# Designing a nanobody against a DUF302 protein

The target is a bacterial DUF302 domain-containing protein.

Target sequence: MALNLGISRTVKLDFDDAVARVKEVFKENGFGAITEMDVKKILKEKIGADFKKYTILGMCNPKIAMEAISVSDDIGLLLPCNVCVYENKNGEIVVSAINPETLLGLVDIKEMNEKASIVKEKIIKSIDNI

Starting nanobody, numbered sequentially along the chain: QVQLQESGGGLVQAGGSLRLSCAASGNDFKIVIAGWYRQAPGKERELVAGILSDGRANYADSVKGRFTISRDNAKNTVYLQMNSLKPEDTAVYYCAVTAVLFGILPLPGLYWGQGTQVTVSS

Here is the predicted structure of the unmutated complex.
């Protein structure tokens, strides 16, 4: 199975700087970080697991989110647009953002496809400016 | 993880029918969007039909009026009823879902089945 859910890039920043930079560039493209999940900390606290550096940022453009939910209420289960920042097995810092075309394209509804394309373009622009 | 298992493929004569099923299994998940794709040898994978949780469905032009997608949310199963089959419908058919895993980290994901072969002979 080919899982092309994310738009990804390695970055030449340490982990904490990468998280901060991601918030900065996404905000410049209209997406505010409305949630932040420190996965390493959460897993240690909840199940006692030792995990790698991994943070999930929930990025939101409110107008786009409103329009997406207006197509179908349950679309909200796929929001916000998650951006993951994590350390890979080679010690590199990876930024991986959800690809909304992949996530939403299974049903091929025109209004959803149009919104997903706009969001994907902004995600690519943000990732390129990290 | 959500695991998907397709069934119902096989060999059928042109004009015949098949019903594909896609059973989703796993702990604490919800399917939000489901779809069927197909891939003929040497061709790109193409969307055949998709369905939202409220039942709104969409179809590729090549199958409209012949294929019907449906879902049973209680059984986490997605179906594709294929009628009036043509040789050009011959392909491996893949189920795909966008689902949310509930738990410590409720995250959306895209999941694919392994595929089931449909062969339509003249």
């Amino acid at each position: 199975m080919a899982l092309n859910l994310g738009i990804s890039r390695t970055v030449k920043l340490d982990f904490d700087d990468a998280v901060a930079r991601v918030k900065e560039v996404f905000k410049e493209n209209g997406f505010g970080a409305i949630t932040e999940m420190d996965v390493k900390k959460i897993l240690k606290e909840k199940i006692g697991a030792d995990f790698k550096k991994y943070t999930i940022l929930g990025m939101c453009n409110p107008k786009i989110a409103m329009e997406a939910i207006s197509v179908s209420d349950d679309i909200g289960l796929l929001l916000p647009c998650n951006v993951c920042v994590y350390e890979n097995k080679n010690g590199e810092i990876v930024v991986s953002a959800i690809n909304p075309e992949t996530l939403l394209g299974l049903v091929d509804i025109k209004e959803m496809n149009e919104k997903a394309s706009i969001v994907k373009e902004k995600i690519i622009k943000s990732i390129d400016n990290i | 993880q959500v695991q998907l298992q397709e069934s119902g493929g096989g060999l059928v004569q042109a004009g015949g029918s098949l019903r594909l099923s896609c059973a989703a299994s796993g702990n604490d998940f919800k399917i939000v969007i489901a779809g069927w794709y197909r891939q003929a040898p040497g061709k790109e994978r193409e969307l055949v039909a998709g369905i939202l949780s409220d039942g709104r469905a969409n179809y590729a032009d090549s199958v409209k009026g012949r294929f019907t997608i449906s879902r049973d949310n209680a059984k986490n199963t997605v179906y594709l009823q294929m009628n009036s089959l043509k040789p050009e419908d011959t392909a491996v058919y893949y189920c795909a879902v966008t689902a949310v895993l509930f738990g410590i980290l409720p995250l959306p994901g895209l999941y694919w089945g392994q595929g089931t072969q449909v062969t339509v002979s003249s």

Every structure and binding effect described here comes from computational prediction, not experiment.

## The CDR loops and the target's leucines

Round 1 applies T98W/L107S to the starting baseline, and computed binding goes down sharply. In CDR3, Thr98 lies against target Leu78 and Leu103, while Leu107 meets target Ile56. The variant has no reliable pose. Tryptophan may be too bulky, or serine too small and polar to cover Ile56.

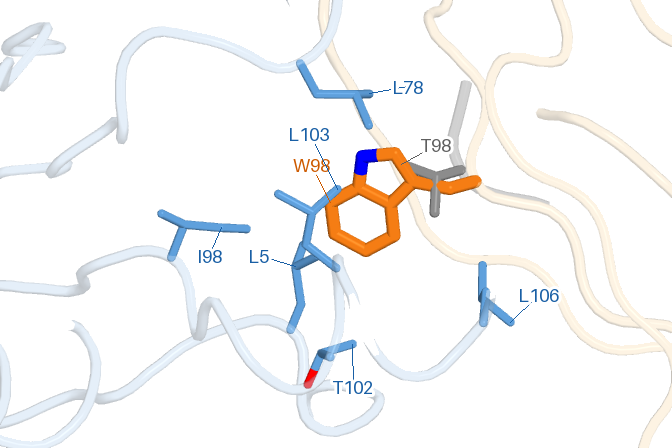
T98W near target Leu78, Leu103 and Leu106, with the old side chain gray, the new one orange and target residues blue. Here and below, any dashes link polar atoms that lie close in one sampled model; the discussion ignores those that don't recur across predictions.

Round 2, I33Y/S53Y, is predicted to be very damaging. CDR1's Ile33 nestles among target Ile75, Leu78, Leu104, Leu106 and Val107, and CDR2's Ser53 hydrogen-bonds to target Asp74. The model cannot place the variant confidently, perhaps because an aromatic ring overfills one or both sites.

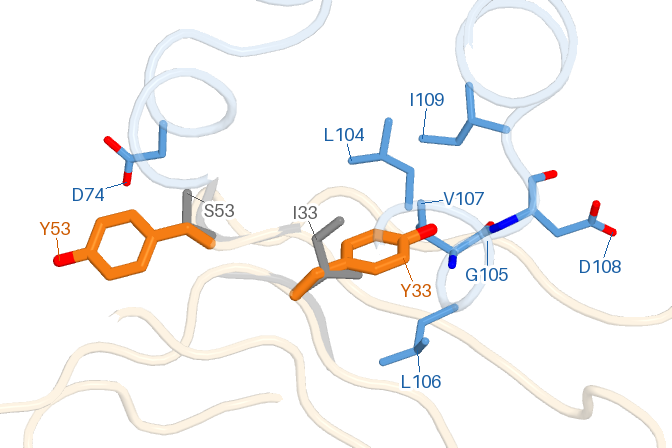
I33Y/S53Y laid onto the baseline pose, near target Asp74, Leu104 and Val107.

In round 3, I33W/A96Y makes binding far less likely, by the model. Ile33 and CDR3's Ala96 both touch target Leu106, so two large rings now compete for the same neighbourhood. Crowding could explain why no convincing complex emerges.

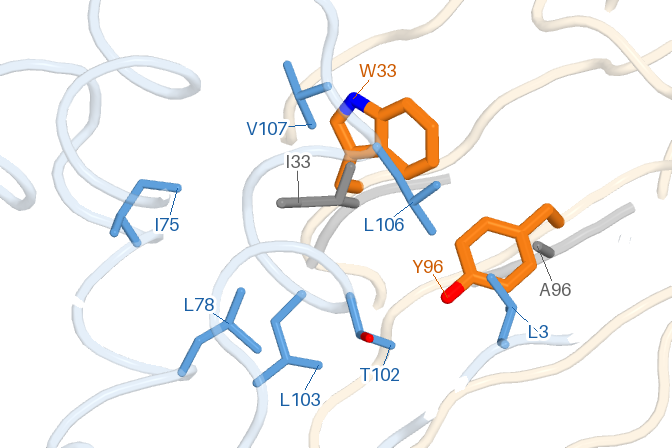
I33W/A96Y near target Ile75, Leu78 and Leu106.

Round 4 tests S53T, which is predicted to be tolerated, with essentially no change. Threonine still touches target Asp74 but loses the hydrogen bond, while framework Arg45 picks up target Met1. That bond therefore seems dispensable here. The baseline keeps serine.

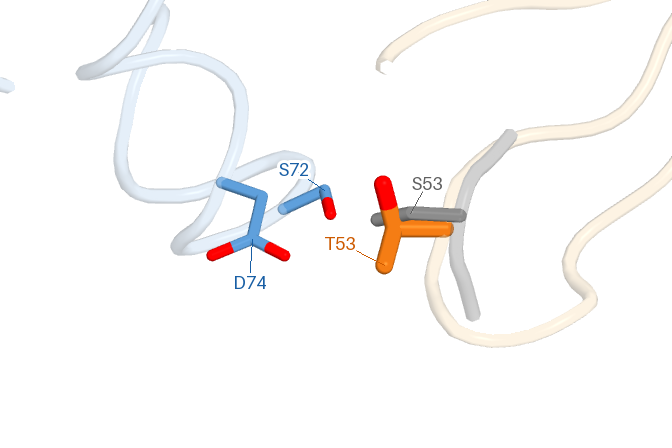
S53T beside target Ser72 and Asp74.

With L107I/Y111R in round 5, the nanobody is predicted to bind much more weakly. Isoleucine moves the branch point of the CDR3 side chain facing target Ile56, and arginine adds charge at a position with no stable target contact. The docking becomes uncertain, and the contacts do not reveal why.

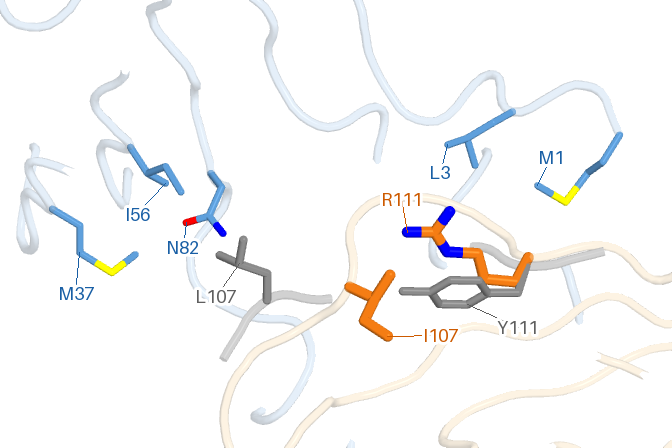
L107I/Y111R laid onto the baseline pose, near target Leu3, Met37 and Ile56.

Round 6 brings G50V/R56Y to CDR2, and computed binding falls steeply. Gly50 only grazes target Leu106 and Val107, while Arg56 rests on target Ile109 and forms a salt bridge with Glu111. No trustworthy pose remains. Valine may lack room, and tyrosine cannot supply the positive charge.

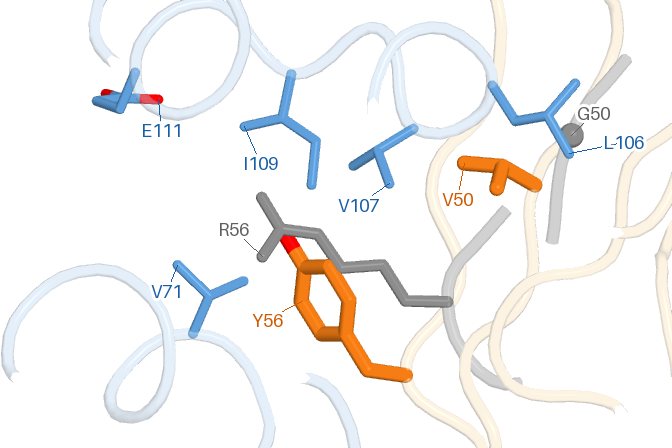
G50V/R56Y near target Val107, Ile109 and Glu111.

## CDR3 and CDR2 around target residues 103 to 109

Round 7, T98S/L105F, is predicted to strengthen binding. Ser98 keeps threonine's contacts with target Leu78 and Leu103 and adds a hydrogen bond to the Leu103 backbone, perhaps because dropping a methyl lets the hydroxyl turn. In CDR3, Leu105 touches target Val39 and Ile42, whereas Phe105 touches Met37 and Val39. Binder Leu52 loses target Met112, and binder Leu107 loses target Ile56. Either mutation could drive the gain, and both enter the baseline.

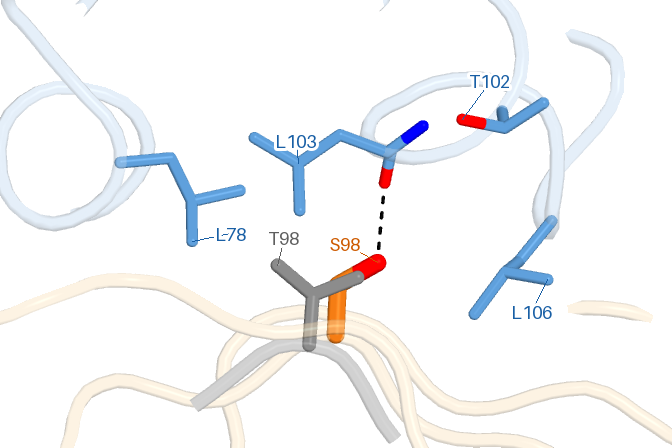
T98S beside target Leu78, Thr102 and Leu103.

The R56H/L110Y pair of round 8 is predicted to be severely damaging. Binder Arg56 now only brushes the target, whereas CDR3's Leu110 sits against target Leu3, Thr102 and Leu106. A larger, more polar tyrosine may fit badly there, but without a dependable pose, histidine cannot be ruled out.

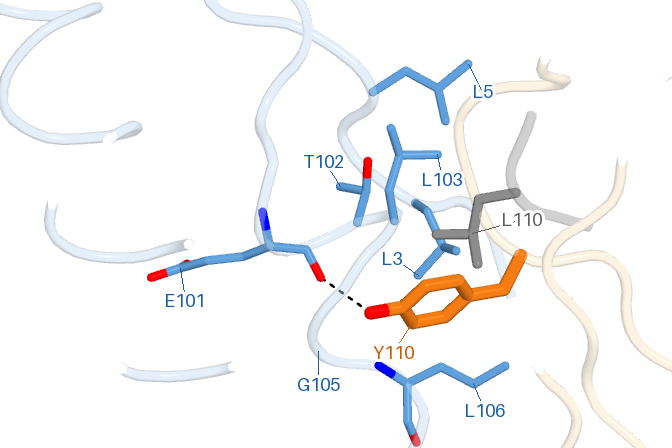
L110Y near target Leu3, Thr102 and Leu106.

Round 9 introduces G50Q/L52F, and the model finds binding much less likely. CDR2's Leu52 leans on target Val107 and Ile109, with Gly50 close by. Both side chains grow, and the variant finds no clear position. As in round 6, the gap above Gly50 may be too narrow to fill.

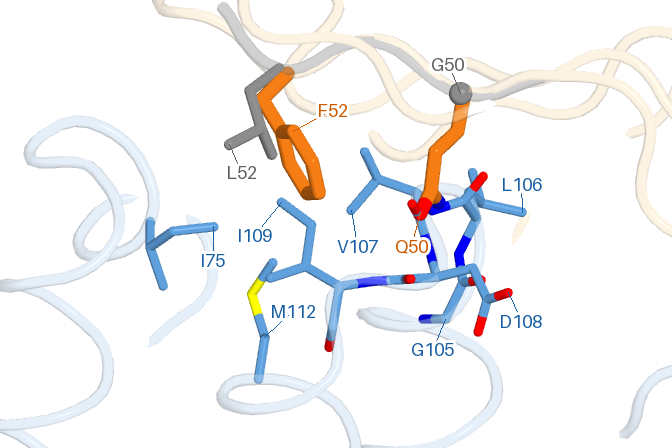
G50Q/L52F laid onto the baseline pose, near target Leu106, Val107 and Ile109.

In round 10, S98L/F102I is predicted to weaken binding greatly. Leu98 still touches target Leu78 and Leu103 but has no hydroxyl for the backbone hydrogen bond. CDR3 position 102 makes no lasting contact with either side chain. Binder Val32, Ile33 and Ala96 lose target Asp74, Ile75 and Leu106, respectively, although Phe105 gains target Leu43 and Leu107 regains target Ile56. Leucine may be wedging the centre apart, which would fit rounds 1 and 7.

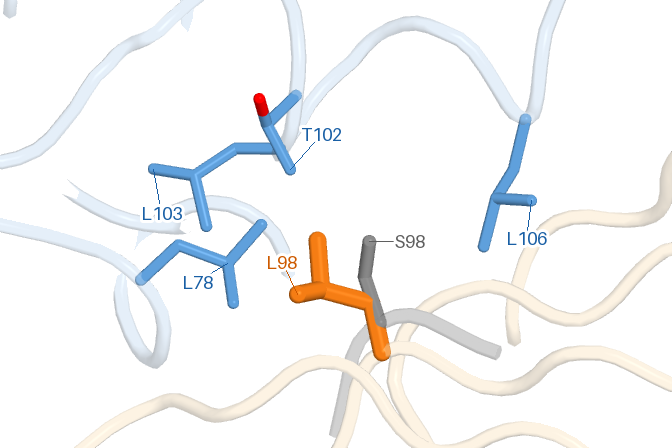
S98L beside target Leu78, Leu103 and Leu106.

## The target's Asp74 helix and Val107 loop

Round 11 tries V32K/D54E, and computed binding drops heavily. CDR1's Val32 lies against target Asp74, Ile75, Leu77 and Leu78, while CDR2's Asp54 just reaches target Ser72. The resulting pose is unreliable. Lysine could in principle pair with Asp74, but burying its charge among the hydrophobic neighbours may cost more.

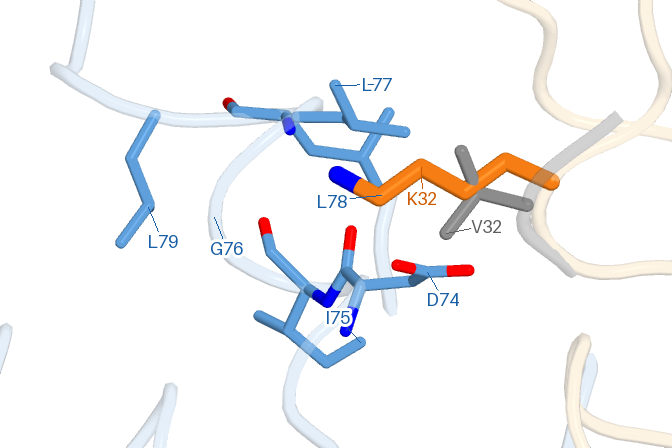
V32K laid onto the baseline pose, near target Asp74, Ile75, Leu77 and Leu78.

Round 12, P106R, is predicted to be advantageous. Pro106 in CDR3 has no persistent target contact, but arginine hydrogen-bonds to the backbone of target Leu77 and Leu79. Neighbouring binder Phe105 also gains target Leu43. The benefit may come from the new bonds or from freeing the loop of proline's rigid ring. Arg106 joins the baseline.

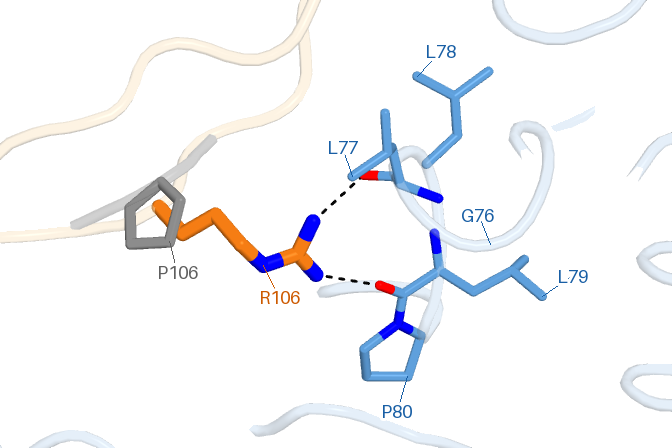
P106R beside target Leu77, Leu78 and Leu79.

L52K, in round 13, leaves a nanobody predicted to bind far more weakly. Leucine's contacts with target Val107 and Ile109 give way to an uncertain pose. This mutation stands alone, so position 52 accounts for the loss, probably because a charged amine suits that greasy surface poorly.

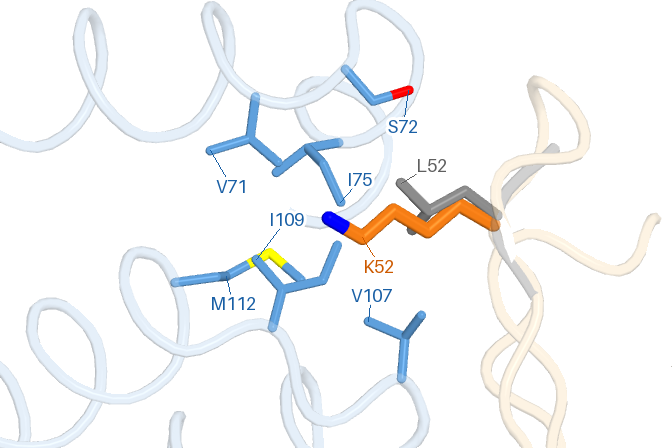
L52K laid onto the baseline pose, near target Val107, Ile109 and Met112.

With N58S/R106I in round 14, computed binding goes up. CDR2's Ser58 keeps asparagine's hydrogen bond to the backbone of target Asp108 and now also rests against that residue. Ile106 gives up arginine's bonds and has no steady contact, so those bonds are apparently not essential. Framework Tyr37 gains a hydrogen bond to the target Gly105 backbone, framework Leu47 reaches target Val107, and CDR3's Ile104 meets target Ile47. The shorter serine may allow a closer approach, though neither mutation is tested alone. Both pass into the baseline.

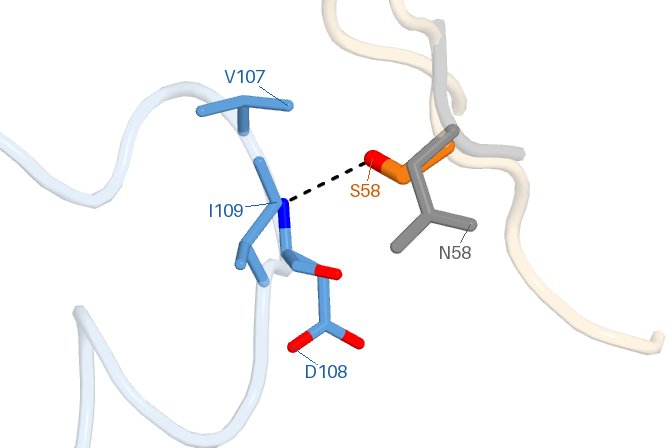
N58S beside target Val107, Asp108 and Ile109.

Round 15, S53A/D54I, is predicted to weaken binding drastically. In this baseline, binder Ser53 hydrogen-bonds to target Asp74, and binder Asp54 to target Ser72. Neither replacement can make such a bond, and no credible pose is found. Since round 4 tolerates losing the Ser53 bond, the cause may be the change at 54 or the loss of both polar groups together.

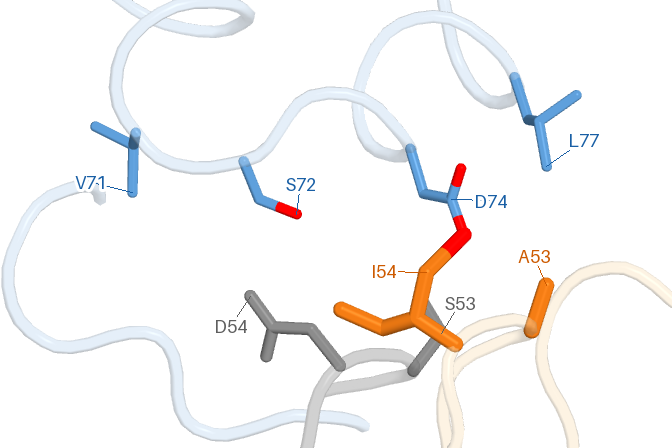
S53A/D54I near target Ser72 and Asp74.

## The complete interface

The best design comes from round 14 and carries N58S/T98S/L105F/P106I. It has a confidently modelled interface and is predicted to bind far more tightly than the starting nanobody.

Final sequence: QVQLQESGGGLVQAGGSLRLSCAASGNDFKIVIAGWYRQAPGKERELVAGILSDGRASYADSVKGRFTISRDNAKNTVYLQMNSLKPEDTAVYYCAVSAVLFGIFILPGLYWGQGTQVTVSS

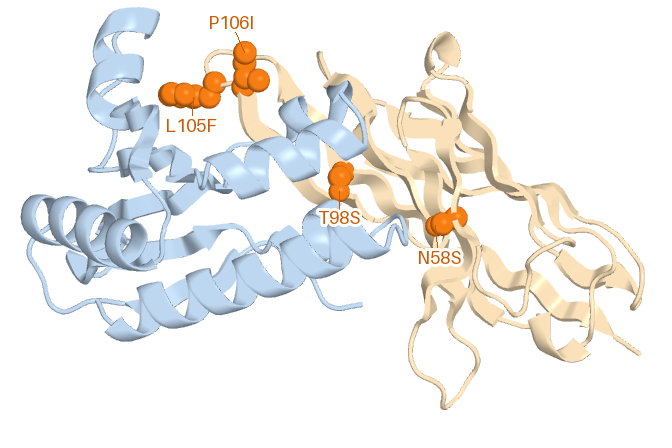
The final complex, with the target pale blue, the binder pale orange and side chains that differ from the start as orange spheres.

The predictions favor a hydrophobic centre built from modestly sized side chains. Binder Val32, Ile33, Ala96 and Leu110 together cover target Ile75, Leu77, Leu78 and Leu106, while binder Leu52 covers target Val107 and Ile109. An aromatic ring is accommodated at binder position 105, against target Met37, Val39, Ile42 and Leu43.

They also favor small hydroxyl side chains facing the target backbone, with Ser98 at Leu103 and Ser58 at Asp108, although both arrive alongside other mutations. The rim stays polar: binder Lys30 and Ser53 engage target Asp74, and binder Asp54 engages target Ser72. At binder position 106, both arginine and isoleucine appear in designs with higher computed binding.

The clearest thing to avoid is lysine at binder position 52. Paired mutations also argue, less directly, against added bulk at 33, 50, 96, 98 and 110, charge at 32, replacing Arg56 or Leu107, and making 53 and 54 both nonpolar.